Designing an antibody Fv against an anti-sigma factor antagonist

The target is an anti-sigma factor antagonist from unclassified Candidatus Rokubacteria, possibly a single domain of it.

Target sequence: MEIAVRRESSLIIVDMAGEIDVNAVARIRDTLGDLTKAASPQIVVNLTGATYIDSSGLGILMAARREALKGGGRLALCGMTKDVRMVLELTRLNKFFEIYDDEATARARFT

Starting Fv, with heavy chain (HC) and light chain (LC) each numbered sequentially: VH: EVQLVESGGGLVQPGGSLRLSCAASGFTIIFRYVSWVRQAPGKGLEWVATINIRSGTTYYLDSVKGRFTISRDSSKNTLYLQMNSLRAEDTAVYYCAPGVNFLFPYWGQGTLVTVSS VL: DIQMTQSPSSLSASVGDRVTITCKASQNISFNTAWYQQKPGKAPKTLIYLAEFLFTGVPSRFSGSGSGTDFTLTISSLQPEDFATYFCLQTYSPPLTFGQGTKVEIK

In silico complex, binder last:
Amino acid sequence: MEIAVRRESSLIIVDMAGEIDVNAVARIRDTLGDLTKAASPQIVVNLTGATYIDSSGLGILMAARREALKGGGRLALCGMTKDVRMVLELTRLNKFFEIYDDEATARARFT
Amino acid sequence: EVQLVESGGGLVQPGGSLRLSCAASGFTIIFRYVSWVRQAPGKGLEWVATINIRSGTTYYLDSVKGRFTISRDSSKNTLYLQMNSLRAEDTAVYYCAPGVNFLFPYWGQGTLVTVSS
Amino acid sequence: DIQMTQSPSSLSASVGDRVTITCKASQNISFNTAWYQQKPGKAPKTLIYLAEFLFTGVPSRFSGSGSGTDFTLTISSLQPEDFATYFCLQTYSPPLTFGQGTKVEIK
């Protein structure tokens, strides 16, 4: 699993690729923990490269969203693959997260 | 309709072997994980093993490592738990629990394994 | 290994009572907890996943809460069909571990 951070003005884009599972949790927690500590963090998690997500991955994204909201910011997801979308739909977290079809759409709503 | 049928339980002597089966039918395309969970008579639930059926990655309870093997027959949509070197403490009802991850939305009815002389 | 300490081990309550069952994890597991109901001779049924989300078909009198180490299952108004044993499960990482169970008896 690969994770990269892009900073564009006040918007932070976090690219995640591969399987978002128990093996990835520490790296995701460390990366998002720092980003969500900013004042009013504006975060888009780009899932275009994500091939799967499990309950560990869902849990860490839920925690990051909570911290972003606590700081007066927000966290959205974009670019979900078919398998990731099915997992969110099974768990009904597709209705919990702010979700966009792609990064361009998400950027438009954050600015 | 999702249906789960466990089979292969029975009475076996200590040191013996059994192979449990879990046959799934219906919509299972999003189930990447299958777990076995057991319950000794009058006791709580104990996780035994999980396989990620896409990657083949397996996880086992320490007390069963080297004795139990979880596997898949890709041609039959059937999961197996091969249990070798069985001990009295392995006596339990064994449940098959397919899931998206470590979430177990569906449970079979279980199959009883009794290990005694 | 992550331990889940469930309490109480048993309780008796009347129909209509509010019932609370707790689980404590030995380390921070974020929201990675599920709750199951099991009646005698039956397979477990899923009630709650990710600490707070009700599984499909579960009555709204059931609720879950918590994050980190402390998790709670609540039955707001106990019904006769709710007598059962309840288990929490940590879903954070293998080895997956259940709480020891809470037997709920109806007076």
């Amino acid at each position: 699993m690969e994770i990269a951070v892009r900073r564009e003005s006040s918007l932070i884009i976090v690219d995640m690729a591969g399987e978002i599972d128990v093996n990835a949790v520490a790296r995701i927690r460390d990366t998002l923990g720092d980003l969500t500590k900013a004042a009013s963090p504006q975060i888009v998690v780009n899932l275009t490269g994500a091939t799967y997500i499990d309950s560990s991955g869902l849990g860490i994204l839920m925690a990051a969203r909570r911290e972003a909201l606590k700081g007066g910011g927000r966290l959205a997801l974009c670019g979900m693959t078919k398998d990731v979308r099915m997992v969110l739909e099974l768990t009904r977290l597709n209705k919990f997260f702010e979700i966009y079809d792609d990064e361009a759409t998400a950027r438009a709503r954050f600015t | 309709e999702v249906q789960l049928v466990e089979s292969g339980g029975g009475l076996v002597q200590p040191g013996g072997s059994l192979r449990l089966s879990c046959a799934a039918s219906g919509f299972t395309i999003i189930f990447r994980y299958v777990s076995w969970v057991r319950q000794a008579p009058g006791k709580g639930l104990e996780w035994v093993a999980t396989i990620n059926i896409r990657s083949g990655t397996t996880y086992y309870l320490d007390s069963v490592k080297g004795r139990f093997t979880i596997s898949r027959d890709s041609s039959k949509n059937t999961l197996y738990l091969q249990m070798n070197s069985l001990r009295a403490e392995d006596t339990a009802v064994y449940y098959c629990a397919p899931g998206v991850n470590f979430l177990f939305p569906y449970w079979g009815q279980g199959t009883l394994v009794t290990v005694s002389s | 290994d992550i331990q889940m300490t469930q309490s109480p081990s048993s309780l008796s309550a009347s129909v209509g009572d509010r019932v609370t069952i707790t689980c404590k994890a030995s380390q921070n597991i974020s929201f990675n907890t599920a709750w199951y109901q099991q009646k005698p001779g039956k397979a477990p049924k899923t009630l709650i996943y990710l600490a707070e989300f009700l599984f499909t078909g579960v009555p709204s009198r059931f609720s879950g809460s918590g994050s980190g180490t402390d998790f709670t299952l609540t039955i707001s108004s106990l019904q006769p069909e709710d007598f059962a044993t309840y288990f929490c499960l940590q879903t954070y990482s293998p080895p997956l571990t259940f709480g020891q169970g809470t037997k709920v008896e109806i007076k």

All structures and binding effects here are a computer model's estimates, and none has been measured.

1. What does LC S30→Y, in CDR-L1, do to the starting design? Result: It is predicted to boost binding and gives the new working design. Serine only grazes target G59 and A63, whereas tyrosine packs against R29, I60 and A63, probably because its ring can reach across this helical surface. LC T56 also gains a hydrogen bond to target R92.

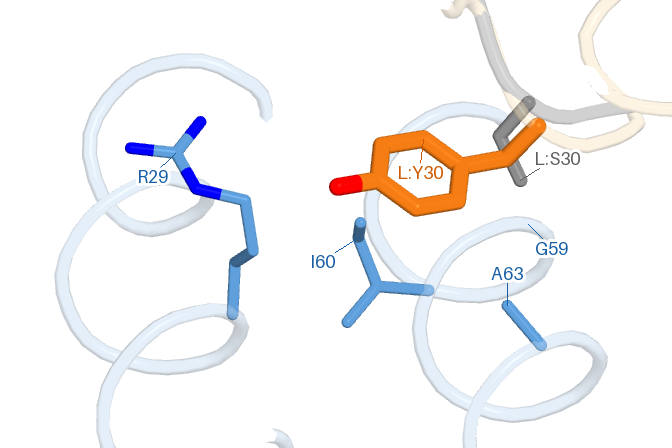
LC S30→Y near target R29, G59, I60 and A63, with the old side chain gray, the new one orange and target residues blue. Dashes in these pictures mark polar contacts in a single prediction; the text goes by what most predictions agree on, which may be fewer bonds.

2. How does LC N32→I, in the same loop, compare with the working design? Result: Predicted binding is about unchanged, and the mutation is left out. Isoleucine packs against target S56 and G59, which asparagine only brushes. Losses elsewhere may offset this, including LC Y30's packing on target A63 and LC T91's hydrogen bond to target S55.

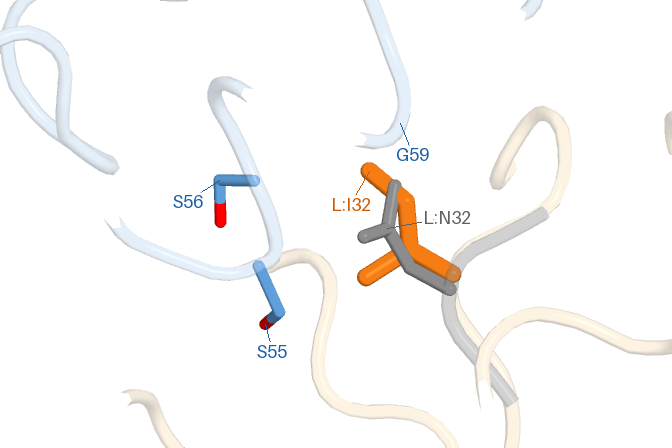
LC N32→I near target S55, S56 and G59.

3. What follows from HC I29→S/N101→G, in CDR-H1 and CDR-H3? Result: The pair is predicted to boost binding greatly, and both mutations join the working design. Serine hydrogen-bonds to target D83, where isoleucine had no stable contact. Glycine gives up asparagine's packing on target D54 and S55 but may let the loop settle more easily. HC I30 gains a backbone hydrogen bond to target Y52 as HC V100 loses one. Neither mutation can be credited separately.

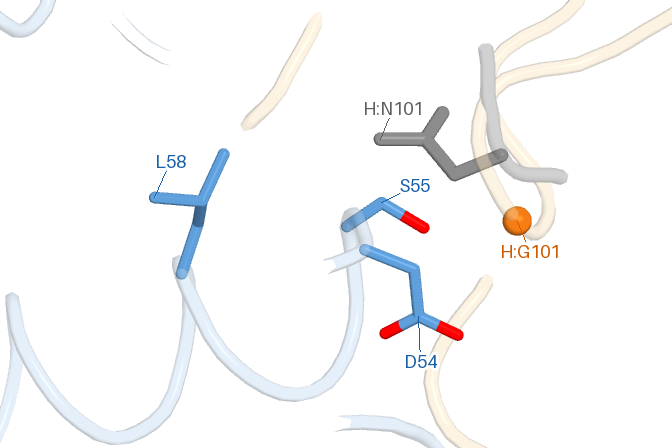
HC N101→G near target D54, S55 and L58.

4. What is the effect of HC R32→Q/Y33→K, in CDR-H1? Result: It is predicted to diminish binding, so the working design stands. Glutamine still packs on target Y52 but lacks arginine's salt bridges to E19 and D83 and its hydrogen bond to the T51 backbone. Lysine replaces tyrosine's hydrogen bond to target D54 with a salt bridge, which apparently cannot compensate.

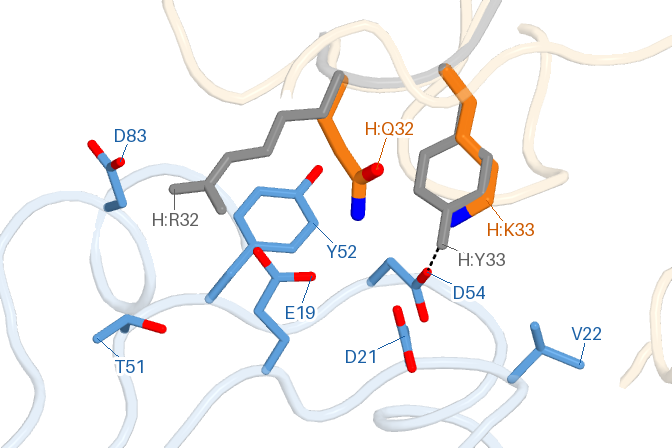
HC R32→Q/Y33→K near target E19, D21, V22, T51, Y52, D54 and D83.

5. How does a design with HC S29→G/LC Y49→L fare? Result: These mutations are predicted to diminish binding and are dropped. Glycine loses serine's hydrogen bond to target D83. The framework tyrosine packs on target T91 and hydrogen-bonds to its backbone, while the shorter leucine, with no hydroxyl, does neither. Either loss could be responsible.

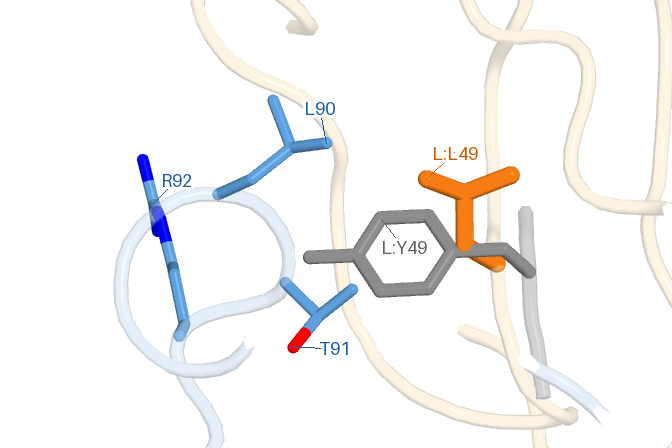
LC Y49→L near target L90, T91 and R92.

6. What happens with HC I30→Y, in CDR-H1? Result: Tyrosine is predicted to diminish binding, so isoleucine stays. The backbone hydrogen bond to target Y52 survives, but packing on D83, M86, V87 and L90 shrinks to M86 alone. HC S29 also loses its bond to target D83. A compact branched side chain seems to fit this largely nonpolar patch better than a ring.

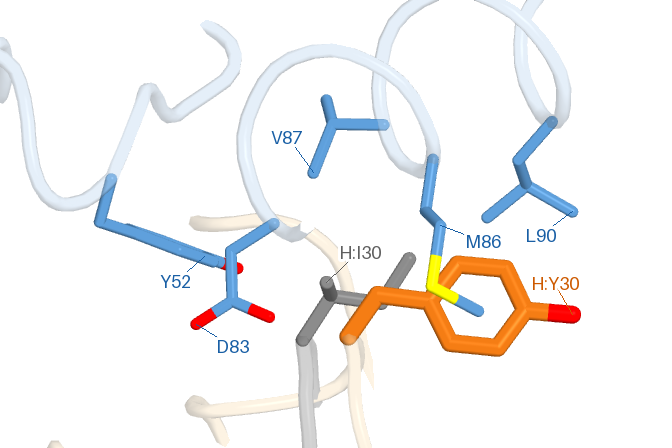
HC I30→Y near target Y52, D83, M86, V87 and L90.

7. What do HC R32→H/G99→A, in CDR-H1 and CDR-H3, do together? Result: They are predicted to diminish binding, and neither is kept. Histidine, shorter and mostly neutral, retains the packing on target Y52 but loses the links to E19, D83 and T51. Alanine loses glycine's faint contact with target Y52. As in design 4, removing arginine's charge is a plausible cause, though it is not isolated.

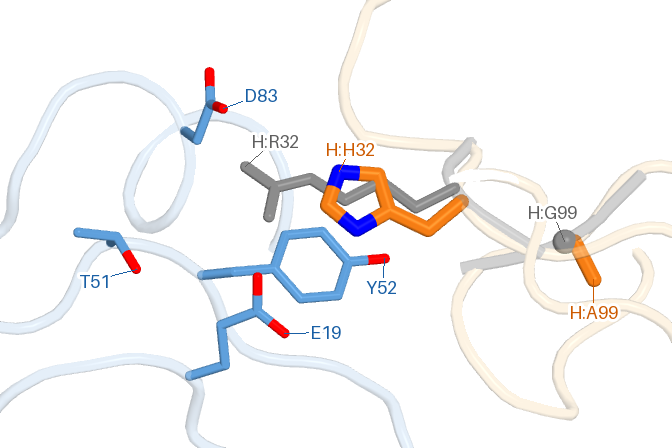
HC R32→H/G99→A near target E19, T51, Y52 and D83.

8. Does HC T28→D, in CDR-H1, change anything? Result: Predicted binding stays about level, and threonine remains. Both side chains pack on target M86. HC S29 loses its hydrogen bond to target D83 at little apparent cost, suggesting that this bond is dispensable.

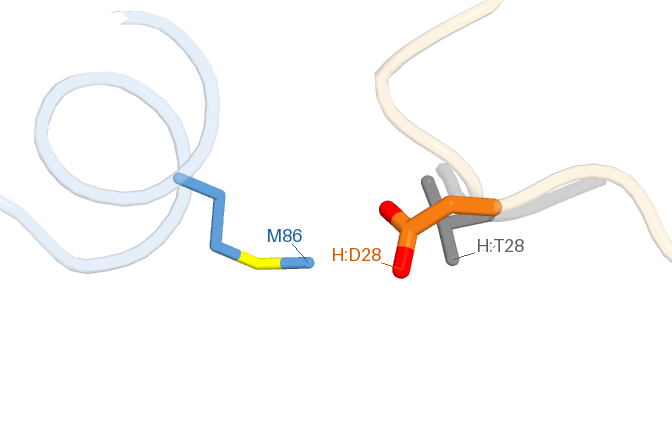
HC T28→D near target M86.

9. How does HC I30→V/Y33→K, in CDR-H1, compare? Result: This pair is predicted to boost binding and enters the working design. Valine keeps isoleucine's contacts with target D83, M86 and V87, adds packing on Y52, and gives up L90, which HC F31 now covers. Lysine forms salt bridges with target D21 and D54 in place of tyrosine's hydrogen bond. Unlike in design 4, HC R32 remains, so the added positive charge may suit this acidic area, although valine could also contribute.

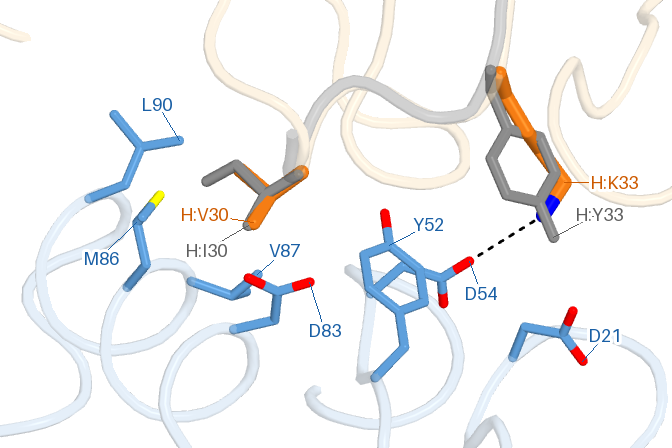
HC I30→V/Y33→K near target D21, Y52, D54, D83, M86, V87 and L90.

10. What comes of LC N32→H/T91→Q, in CDR-L1 and CDR-L3? Result: The combination is predicted to diminish binding sharply and is set aside. Histidine skims target S55, S56 and G59 as asparagine does, while glutamine loses threonine's slight contact with S56. These small differences explain little, but the larger side chains may shift the binder: HC R32 loses its salt bridge to target D83, and HC F102 leaves target V22.

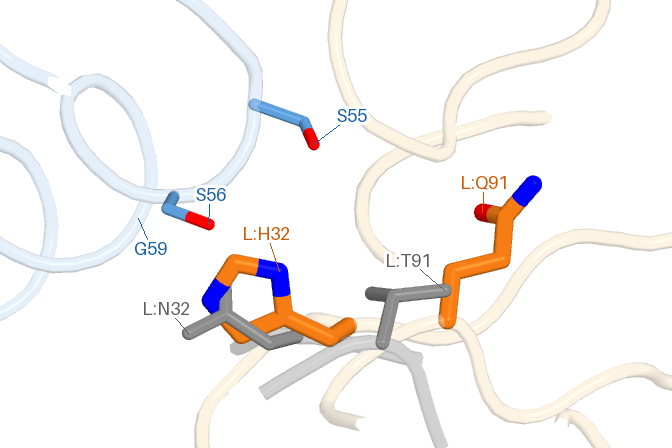
LC N32→H/T91→Q near target S55, S56 and G59.

11. What does HC L103→P do in CDR-H3? Result: Proline is predicted to diminish binding greatly, so the working design keeps leucine. Proline has no backbone NH and restricts the loop, and leucine's backbone hydrogen bond to target S55 disappears. HC G101 and LC T91 gain bonds to that serine, but HC V30 loses its hold on target Y52. In this setting, the rearrangement appears costly.

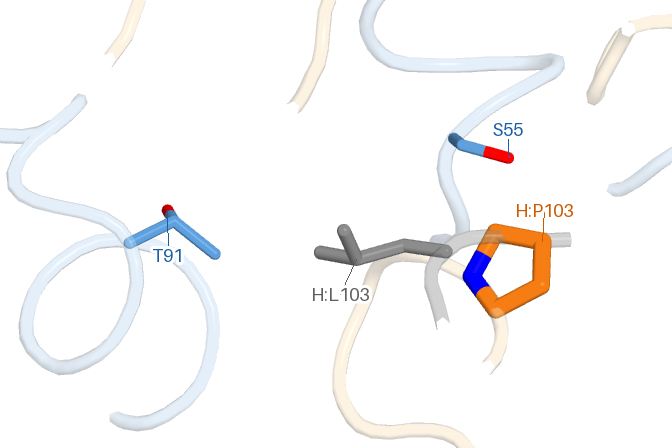
HC L103→P near target S55 and T91.

12. What about HC G101→Q/LC Y30→Q, in CDR-H3 and CDR-L1? Result: They are predicted to diminish binding severely and are discarded. No reliable bound arrangement emerges, so new contacts cannot be described. Glutamine might crowd target Y52, D54 and S55, where glycine sits, or be a poor substitute for tyrosine against target R29, I60 and A63.

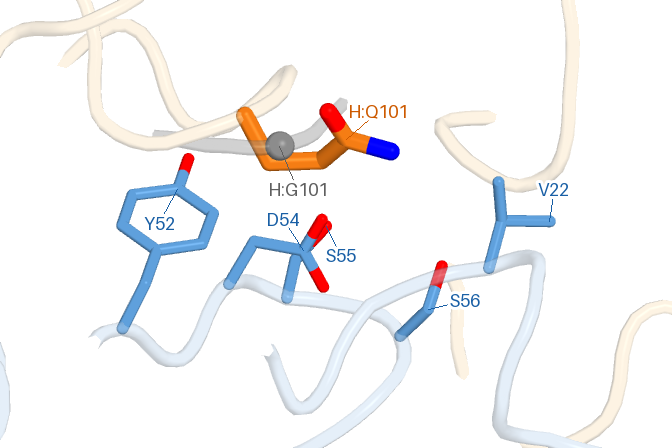
HC G101→Q near target V22, Y52, D54, S55 and S56.

13. How does LC T91→H, in CDR-L3, fare? Result: Histidine is predicted to diminish binding, and threonine is retained. The ring packs on target S55, whereas threonine only lightly meets S56. The contacts do not explain the decline, though together with design 10 it hints that larger residues fit poorly here.

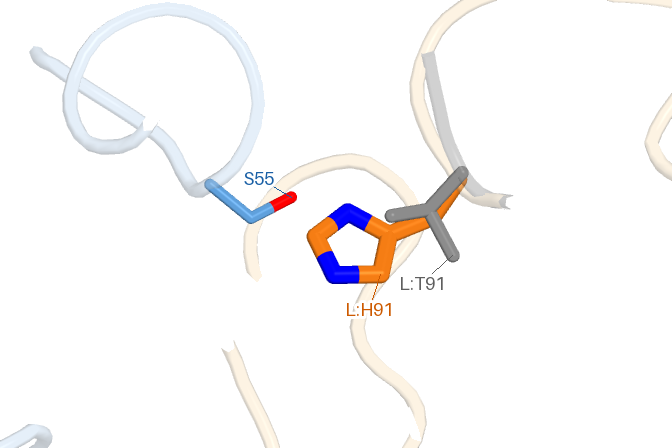
LC T91→H near target S55.

14. What happens when HC L103→P is combined with LC F31→L/N32→I/P94→L? Result: The set is predicted to boost binding, and all of it passes into the working design. In CDR-L1, leucine trades phenylalanine's packing on target M62, A63 and R66 for G59, and isoleucine packs on target S56, G59 and I60. In CDR-L3, leucine packs on target V22, which proline only grazed. HC P103 again forfeits the bond to target S55, but HC N52 and R54 gain links to target E19 and D83, respectively. Since HC L103→P was unfavorable alone and LC N32→I neutral, the gain probably comes from the other mutations or from their joint fit.

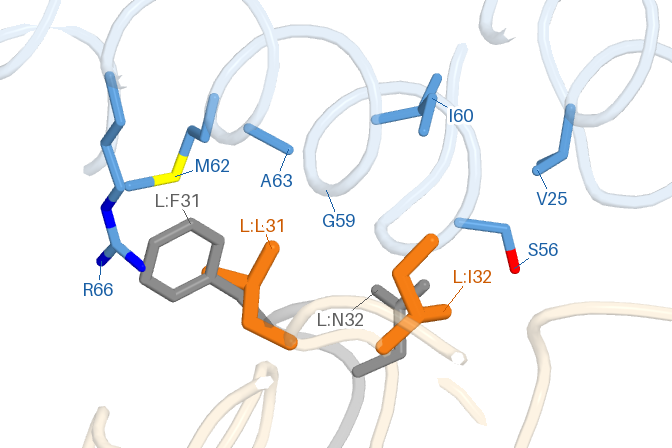
LC F31→L/N32→I near target V25, S56, G59, I60, M62, A63 and R66.

15. What is the effect of HC K33→Y/G101→N with LC Y30→R/L94→P? Result: A large drop in binding is predicted, and the working design is unchanged. HC Y33 packs on target D21 and Y52 but reduces the D21 salt bridge to a hydrogen bond. HC N101 bonds to target D54 and S55 but loses glycine's backbone bond to Y52. LC R30 loses target I60 and puts positive charge beside target R29, while LC P94 still packs on target V22. Charge repulsion and lost salt bridges, including HC R54's to target D83, may all contribute.

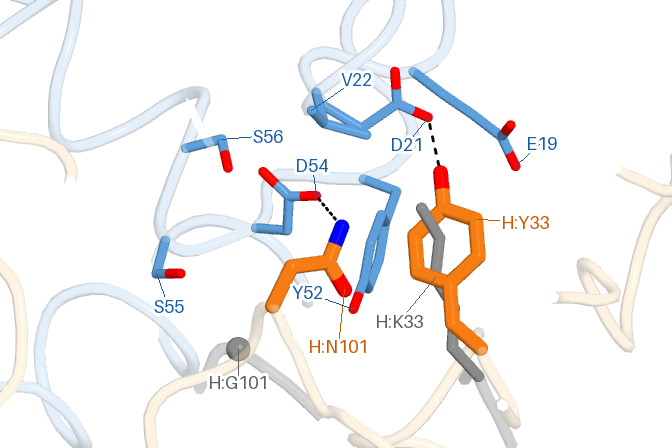
HC K33→Y/G101→N near target E19, D21, V22, Y52, D54, S55 and S56.

16. How does LC I32→Y/L94→T, in CDR-L1 and CDR-L3, compare? Result: It is predicted to diminish binding greatly and is not adopted. The complex is too uncertain for contacts to be assigned. Tyrosine may be too bulky for isoleucine's place against target S56, G59 and I60, and threonine offers target V22 less nonpolar surface than leucine.

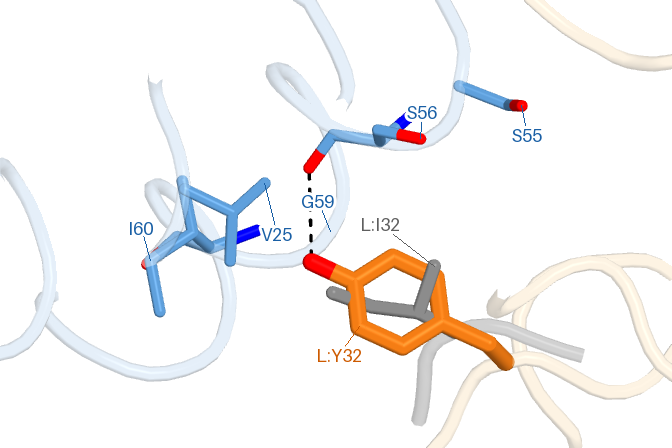
LC I32→Y near target V25, S55, S56, G59 and I60.

17. What does HC S55→Y, in CDR-H2, do? Result: It makes little difference to predicted binding, so serine stays. Tyrosine packs on target E19, which serine hardly reaches, but covering this charged loop residue apparently adds little.

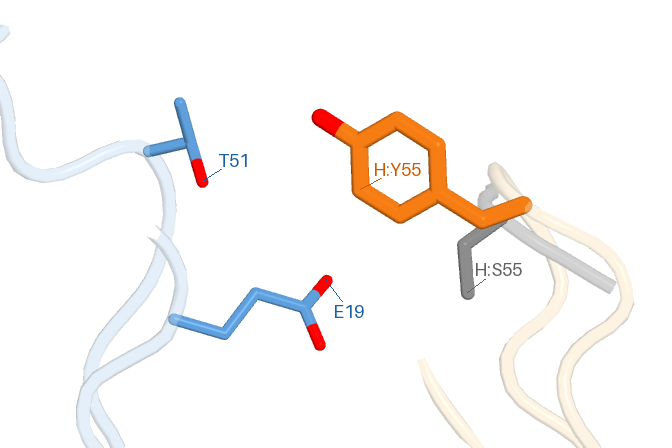
HC S55→Y near target E19 and T51.

18. What follows from LC I32→F/L96→K, in CDR-L1 and CDR-L3? Result: The pair is predicted to diminish binding steeply and is not carried forward. The model finds no dependable placement for the binder. As in design 16, a ring may crowd target S56, G59 and I60, while lysine would bring charge to a position that lightly contacts nonpolar target V22. Either could be the cause.

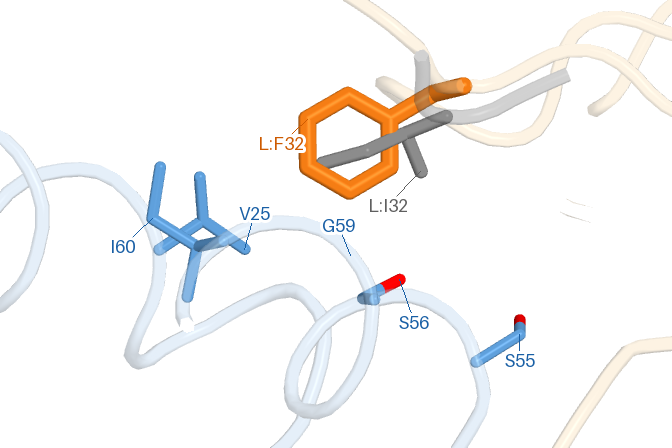
LC I32→F near target V25, S55, S56, G59 and I60.

Design 14 is the best overall, with a confidently modelled interface and much stronger predicted binding than the start. It carries HC I29→S/I30→V/Y33→K/N101→G/L103→P and LC S30→Y/F31→L/N32→I/P94→L.

Its sequence: VH: EVQLVESGGGLVQPGGSLRLSCAASGFTSVFRKVSWVRQAPGKGLEWVATINIRSGTTYYLDSVKGRFTISRDSSKNTLYLQMNSLRAEDTAVYYCAPGVGFPFPYWGQGTLVTVSS VL: DIQMTQSPSSLSASVGDRVTITCKASQNIYLITAWYQQKPGKAPKTLIYLAEFLFTGVPSRFSGSGSGTDFTLTISSLQPEDFATYFCLQTYSLPLTFGQGTKVEIK

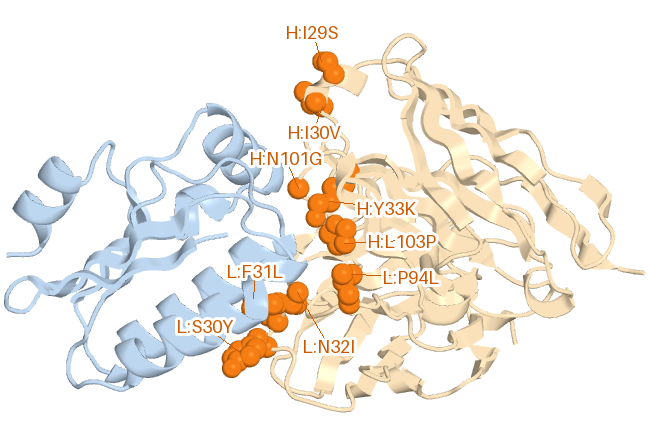
The final complex, with the target pale blue, the binder pale orange and side chains that differ from the start as orange spheres.

The predictions favor positive charge facing the target's acidic residues: HC K33 at target D21, and HC R32 and R54 at target D83. They also favor a compact branched residue at HC 30 and glycine at HC 101, whose backbone hydrogen-bonds to target Y52 and S55.

On the target's helices, the favored design supplies nonpolar packing. LC Y30 covers target R29, I60 and A63, aliphatic LC L31 and I32 lie against target G59, and LC L94 meets target V22. Aromatic residues hold the adjoining surface, with HC F102 on target L90 and T91, LC Y49 on target T91, and LC F53 on target M62, L93 and F96.

The predictions disfavor tyrosine at HC 30, histidine at LC 91, and HC P103 without its accompanying LC mutations. Less certainly, since these changes came in combinations, they argue against removing HC R32 or LC Y49, enlarging HC G101, putting a ring at LC 32, or placing positive charge beside target R29 or V22.